# Antibody substitutions against a YCII-related domain-containing protein

The target was a YCII-related domain-containing protein from the Bacteroidota/Chlorobiota group: MKKYVLVLLKTGSVTNLGKTATDSLFAGHMTNINRLAENGKLVVAGPFFKNDKYRGIFILNATTIEEGKQLVETDPAIKANLLEAEMLLWYGSAALSETLEIHKRIEKKSH

The starting antibody Fv had a heavy chain (HC) and a light chain (LC), each numbered sequentially: VH: QVQLVQSGAEVKKPGSSVKVSCKASGYTFSNSVIEWVRQAPGQGLEWMGLIIPSYDITRYNQRFKGRVTITADESTSTAYMELSSLRSEDTAVYYCARIPISDLGVLKLWGQGTLVTVSS VL: DIVMTQTPLSLSVTPGQPASISCRSSQSLLDDNGKNFLHWYLQKPGQSPQLLIYEASNRASGVPDRFSGSGSGTDFTLKISRVEAEDVGVYYCMQPGSDPLTFGQGTKLEIK

Backbone model:
């Protein structure tokens, strides 16, 4: 068992910027997700099906809420309050930290 | 007390470029969407593009592809729109508008407009 | 591009009488959350555009209650219950729900 930070992503209070601005900020959100995953800091990310309040979760490879906040601070969608991050300390399988490497192996086999 | 003040009117020759400035007065424009819209004489409004300076985001209407460049300097709270390879049909009033990134994000504040006349 | 079509393009109204302006979009402006991405602006003579109605039916701050918006999907209406001299100008509908943002052609309102 290992400590992680679970991030519950909720719809933020900023909901009315128009689609071009909103989509551009969410594209930056996706870039930030990829960066955190490449650095080994984001081990799981997943959106919720059909949502109006709850948008998704992250599982961060971090041991404190403060560390978790630092990792997502540069996420444009969270910074702009298009998304709100609620964070919880969470115990999970130590194997979760290997999820990205397992995905890369499966992806290579499938071509 | 908050204003967007644009640079003065310009007369340009076809084939040249124009750079219009838009300065926020009364607060910084960090955490803002800045849009550019133009209006040809006696005609409607046409969206040109936007910049979100704090997030290094710029988007353009594809109709202007390759001719428009939107930039900003947060330290001076000034945005710029440059339109190149000017044609007579580019004669218009050019507006900037600011939308705060907040729950009041529909409240668009407009600059006074800048007339650009393109004539030989 | 979403084409926004306004009718009429010109209106001449006696003070105190109602006015109605239609806006039709080439695609639905209704999102999955029930929000219509349709705004109305008024450009008074010699001025920058001003927001009147956002999201089809919500009055912007400081807009008199004689202005109302209605409609959903592709068909929208701006109504002025009693036209006053200060209402003169060009009315635009605009959609911010698709790239690029597009405006209607405008409806010029004049006092008769």
């Amino acid at each position: 068992m290992k400590k992680y930070v679970l991030v519950l992503l909720k719809t933020g209070s900023v909901t009315n910027l128009g689609k071009t601005a909103t989509d551009s900020l969410f594209a930056g959100h996706m870039t930030n997700i990829n960066r955190l995953a490449e650095n080994g800091k984001l081990v799981v990310a997943g959106p919720f099906f059909k949502n109006d309040k709850y948008r998704g979760i992250f599982i961060l490879n971090a041991t404190t809420i403060e560390e978790g906040k630092q990792l997502v601070e540069t996420d444009p969608a969270i910074k702009a309050n298009l998304l709100e991050a609620e964070m919880l300390l969470w115990y999970g399988s130590a194997a979760l930290s290997e999820t990205l490497e397992i995905h890369k192996r499966i992806e290579k086999k499938s071509h | 007390q908050v204003q967007l003040v644009q640079s003065g009117a310009e007369v340009k020759k076809p084939g040249s470029s124009v750079k219009v400035s838009c300065k926020a007065s009364g607060y910084t424009f960090s955490n803002s969407v800045i849009e550019w819209v133009r209006q040809a004489p006696g005609q409607g409004l046409e969206w040109m593009g936007l910049i979100i300076p704090s997030y290094d985001i710029t988007r353009y209407n594809q109709r202007f592809k390759g001719r428009v460049t939107i930039t900003a300097d947060e330290s001076t709270s000034t945005a710029y729109m440059e339109l190149s390879s000017l044609r007579s049909e580019d004669t218009a009033v050019y507006y900037c508008a600011r939308i705060p990134i907040s729950d009041l994000g529909v409240l668009k504040l407009w600059g006074q407009g800048t007339l650009v006349t393109v004539s030989s | 591009d979403i084409v926004m079509t306004q009718t009429p393009l010109s209106l001449s109204v006696t003070p105190g009488q109602p006015a109605s302006i239609s806006c039709r979009s080439s695609q639905s402006l209704l999102d999955d959350n029930g929000k219509n991405f349709l705004h109305w602006y008024l450009q008074k003579p010699g001025q920058s555009p001003q927001l009147l109605i956002y999201e089809a039916s919500n009055r912007a701050s400081g807009v008199p209650d004689r202005f109302s918006g209605s409609g959903s999907g592709t068909d929208f209406t701006l109504k002025i219950s009693r036209v006053e001299a200060e209402d003169v100008g060009v009315y635009y509908c605009m959609q911010p729900g698709s790239d690029p943002l597009t405006f209607g052609q405008g409806t010029k309102l004049e006092i008769k």

All structures and outcomes here were predicted by computation, and none was measured experimentally.

## LC G97W

LC G97, in CDR-L3, only grazed target K19 and was replaced with tryptophan. My read on the prediction for G97W was a large loss in affinity. The variant could not be placed reliably on the target. The loop may have needed glycine's flexibility, or lacked room for an indole ring.

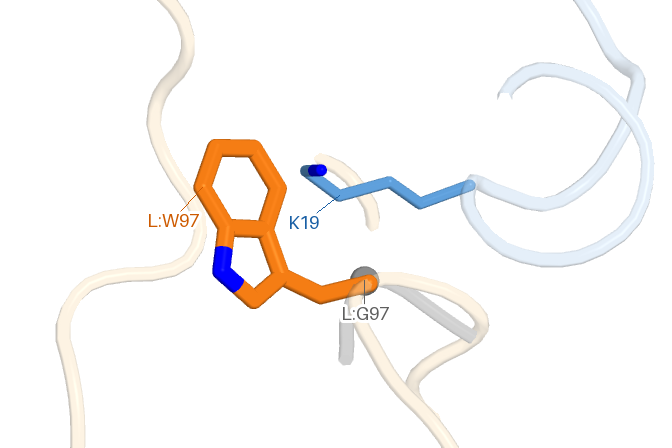
LC G97W is shown beside target K19, with the old side chain gray, the new one orange and the target blue. Each close-up shows one of several predicted models, with close polar atoms joined by dashes; only those that persist from model to model count as bonds in the text.

## HC S102K

Lysine replaced HC S102, a CDR-H3 residue in faint contact with target V14 and N16. I judged S102K a loser for predicted binding, by a wide margin. No dependable complex emerged, perhaps because a long, charged side chain fitted poorly beside this target loop.

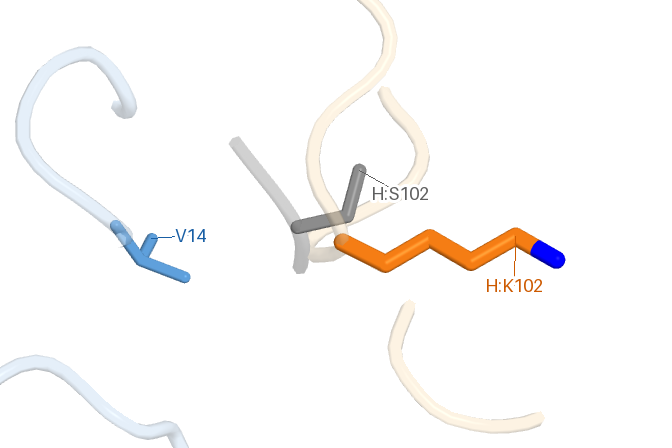
HC S102K is overlaid on the parent's pose near target V14.

## HC Y55F

HC Y55, in CDR-H2, lay against target L25, P76, K79 and A80 and hydrogen-bonded to the A80 backbone. Phenylalanine kept the ring but removed the hydroxyl. Relative to the parent sequence, Y55F greatly weakened the modelled association. Its binding geometry was uncertain, but the result suggested that the hydroxyl had anchored the ring between helical parts of the target.

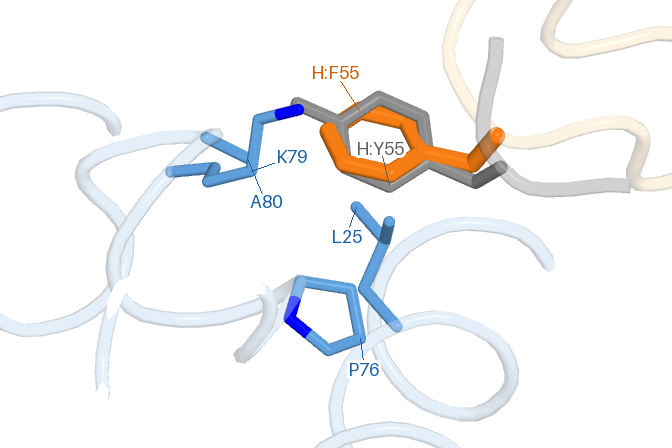
HC Y55F appears with target L25, P76, K79 and A80.

## LC D99N

LC D99, in CDR-L3, brushed target T20 and was changed to asparagine, its neutral counterpart. With D99N in place, the antibody was expected to bind far worse. There was no trustworthy arrangement to inspect. The negative charge may have mattered, although so slight a contact did not explain the loss.

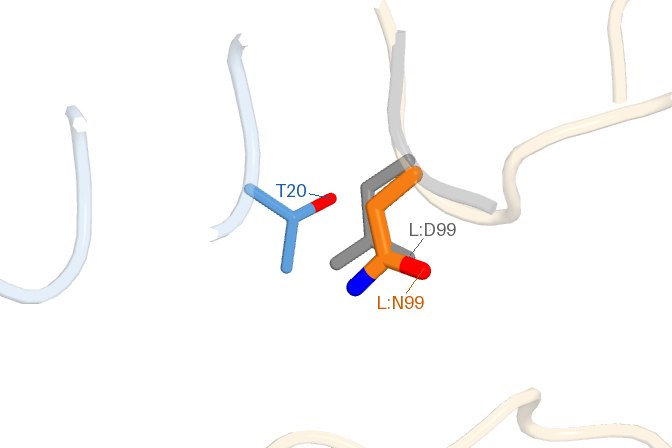
LC D99N is superimposed on the parent's pose beside target T20.

## LC S98K

The neighboring LC S98, which made marginal contact with target K19, became lysine. In the prediction, the S98K variant looked like a much worse binder than the parent sequence. It found no convincing position on the target, possibly because the two lysines repelled each other.

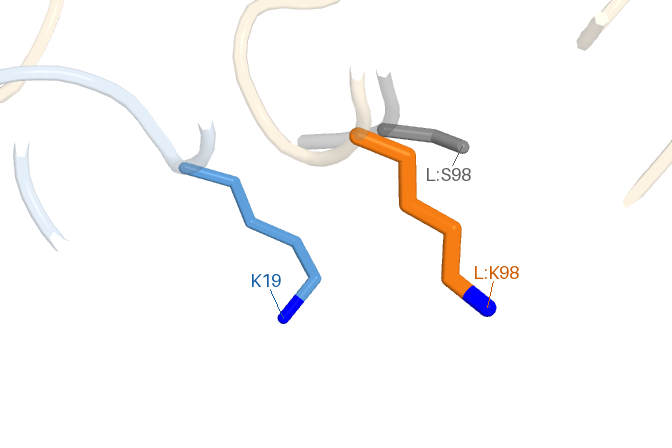
LC S98K is laid onto the parent's pose next to target K19.

## HC L50V

HC L50, in CDR-H2, rested against target T20 and was shortened to valine. The bottom line on L50V was much poorer predicted binding. The complex was too uncertain to yield contacts, but valine may have fallen short of the helix surface that leucine reached.

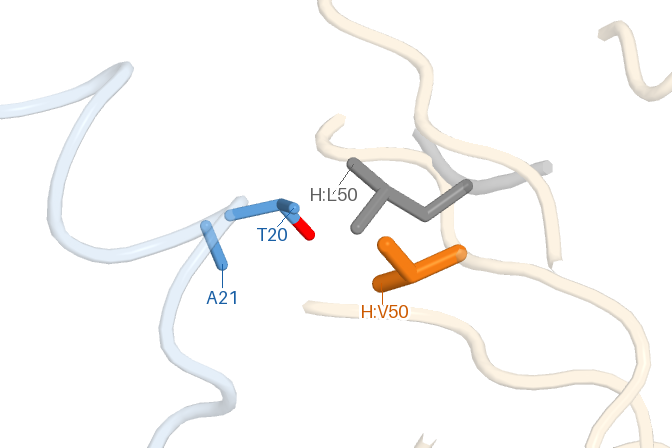
HC L50V is shown with target T20 and A21.

## HC L50F

The same leucine against target T20 was next enlarged to phenylalanine. I read the computed result for L50F as a steep drop in affinity. Again, no reliable placement emerged. Since both a smaller and a larger hydrophobic residue fared badly, this position probably depended on leucine's particular size and shape.

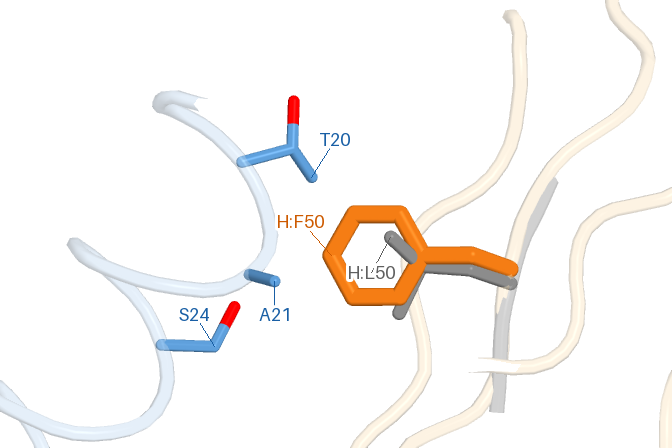
HC L50F is overlaid on the parent's pose with target T20, A21 and S24.

## HC R59Q

Glutamine replaced HC R59, a CDR-H2 residue that leaned on target T20 and hydrogen-bonded to target S24. I counted R59Q a heavy loser for modelled binding, so the starting design remained the parent sequence. The variant's contacts could not be assigned with confidence. Glutamine can donate hydrogen bonds, but it may have lacked the reach or charge needed here.

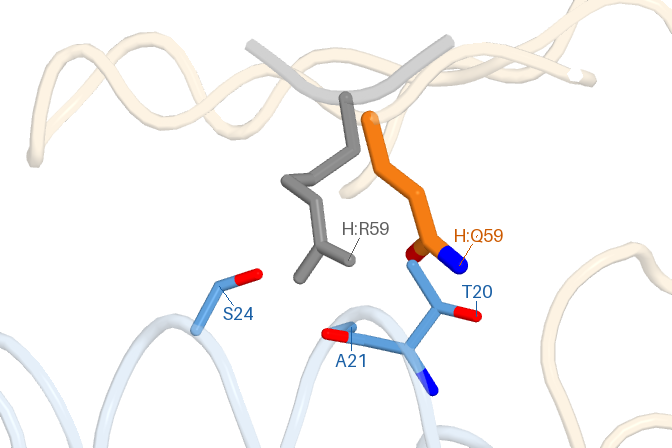
HC R59Q is superimposed on the parent's pose near target T20, A21 and S24.

## LC P96D

LC P96, in CDR-L3, shared a backbone-to-backbone hydrogen bond with target K19 and was changed to aspartate. Compared with the parent sequence, P96D strengthened the predicted association, and it was carried forward.

LC D96 kept the backbone bond and added contact with target G18. Elsewhere, HC D103 gained contact with target S13 and lost its backbone hydrogen bond to target N16. Removing proline's constraint may have let CDR-L3 settle where the target's loop entered a helix, and a negative charge may have suited the nearby lysine.

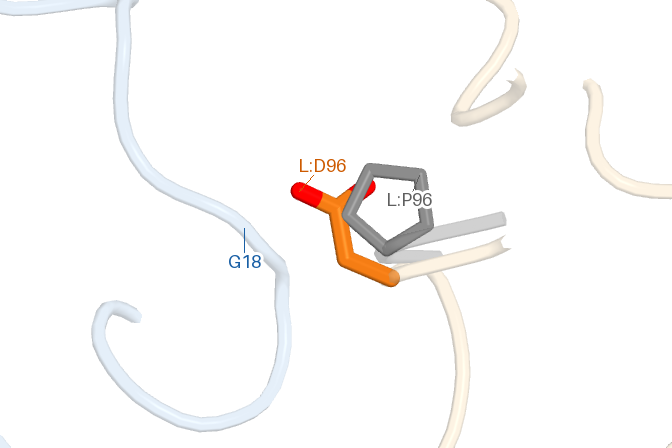
LC P96D appears beside target G18.

## HC R59F

In the new parent sequence, HC R59 still touched target T20 and hydrogen-bonded to target S24. This time it became phenylalanine. With R59F in place, the antibody was predicted to bind far worse, and arginine stayed. No well-defined complex resulted. Neither a polar amide nor an aromatic ring had stood in for arginine, suggesting a need for its combination of length, charge and hydrogen bonding.

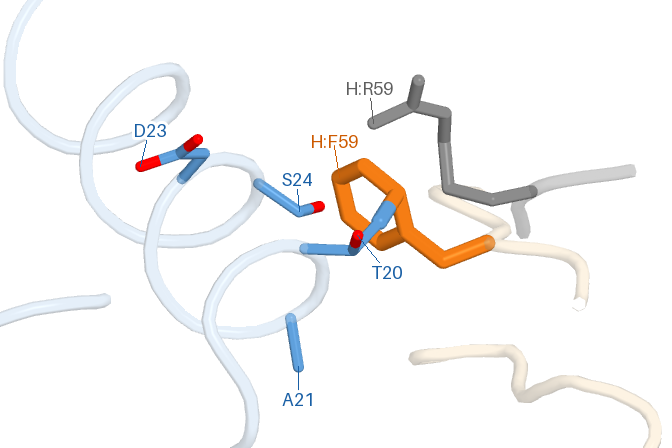
HC R59F is shown with target T20, A21, D23 and S24.

## LC L101Q

LC L101, in CDR-L3, scarcely reached target T20 and was exchanged for glutamine. As modelled, the L101Q variant looked like a better binder than the parent sequence, and the substitution was kept alongside LC P96D. The glutamine made no consistent target contact, so direct interactions did not explain the gain. An indirect effect on the loop's shape was possible.

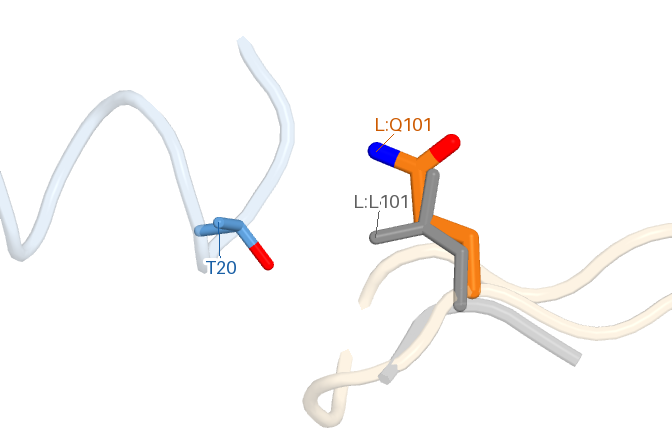
LC L101Q appears near target T20.

## HC D103Y

Tyrosine replaced HC D103, the CDR-H3 residue now resting against target S13. The verdict on D103Y was poorer predicted binding, and it was dropped. Tyrosine still touched S13, so the contacts offered no clear explanation. A small, charged side chain may simply have suited this polar spot better than a bulky ring.

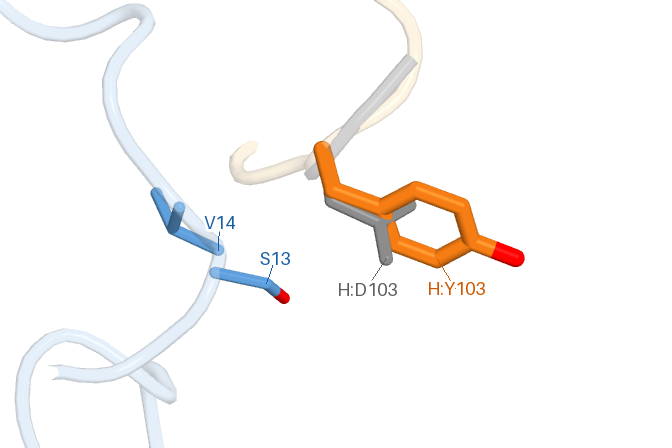
HC D103Y is shown beside target S13 and V14.

## LC F37R

LC F37, in CDR-L1, lightly touched target L17 and K19 and was changed to arginine. My read on F37R was a predicted gain in affinity, and it joined the parent sequence.

LC R37 hydrogen-bonded to the backbone of target T15, N16 and L17. LC K35 traded its hydrogen bond to the T15 backbone for a packing contact, while HC L50 gained contact with target A21 and LC D99 settled against target T20. Arginine's guanidinium group can donate hydrogen bonds to exposed carbonyls, as phenylalanine's ring cannot, and this probably helped secure the target loop.

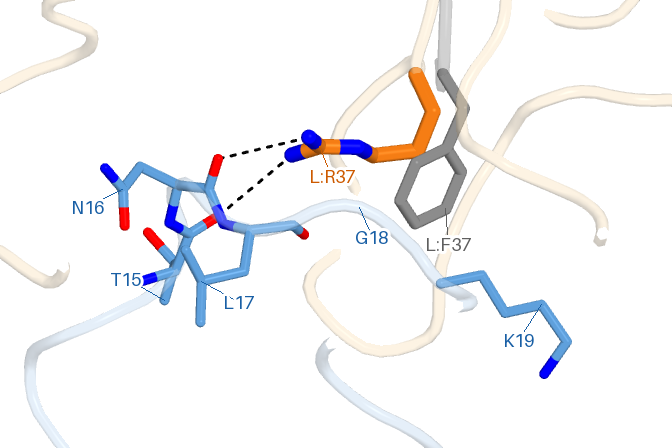
LC F37R appears with target T15, N16, L17, G18 and K19.

## LC D99E

LC D99, now lying against target T20, was lengthened to glutamate. I called D99E roughly neutral for predicted binding, and aspartate was retained. LC E99 hydrogen-bonded to T20, but HC L50 lost its contact with target A21, so the changes may have offset each other. Together with D99N, this hinted that charge mattered more than length, although the two variants had different parent sequences.

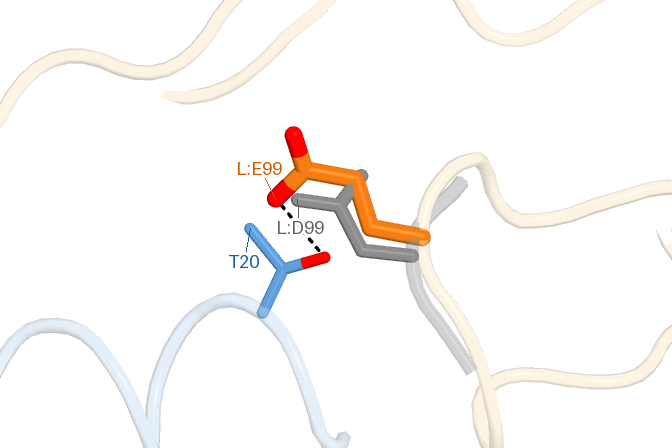
LC D99E is shown next to target T20.

## What the predictions favored

The best design carried LC P96D, L101Q and F37R. It had a confidently modelled interface and was predicted to bind far better than the starting design.

Its sequence was: VH: QVQLVQSGAEVKKPGSSVKVSCKASGYTFSNSVIEWVRQAPGQGLEWMGLIIPSYDITRYNQRFKGRVTITADESTSTAYMELSSLRSEDTAVYYCARIPISDLGVLKLWGQGTLVTVSS VL: DIVMTQTPLSLSVTPGQPASISCRSSQSLLDDNGKNRLHWYLQKPGQSPQLLIYEASNRASGVPDRFSGSGSGTDFTLKISRVEAEDVGVYYCMQDGSDPQTFGQGTKLEIK

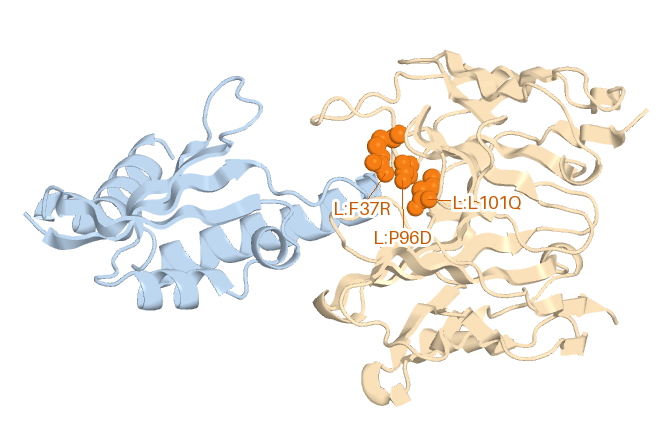
The whole final complex is shown with the target pale blue, the antibody pale orange and the side chains that differ from the start as orange spheres.

Against the target's helices, the predictions favored keeping CDR-H2 intact: a hydroxyl-bearing ring at HC Y55 for the target A80 backbone, a medium-sized aliphatic side chain at HC L50 for target T20 and A21, and a long hydrogen-bond donor at HC R59 for target S24. HC W47, I52, I57 and I101 added hydrophobic packing to the interface, though none was varied.

Along the target loop from S13 to G18, they favored polar partners: arginine at LC 37 to engage the backbone, aspartate at LC 96 beside G18, and aspartate at HC 103, which hydrogen-bonded to S13 in the final complex. Near target T20, they preferred an acidic residue at LC 99 and glutamine over leucine at LC 101.

They disfavored bulky rings at LC 97 and HC 103, lysine at LC 98 and HC 102, and even conservative substitutions at HC 50 and 55. Several positions that hardly met the target proved sensitive in the starting design, so a faint contact was no assurance that a residue could be changed freely.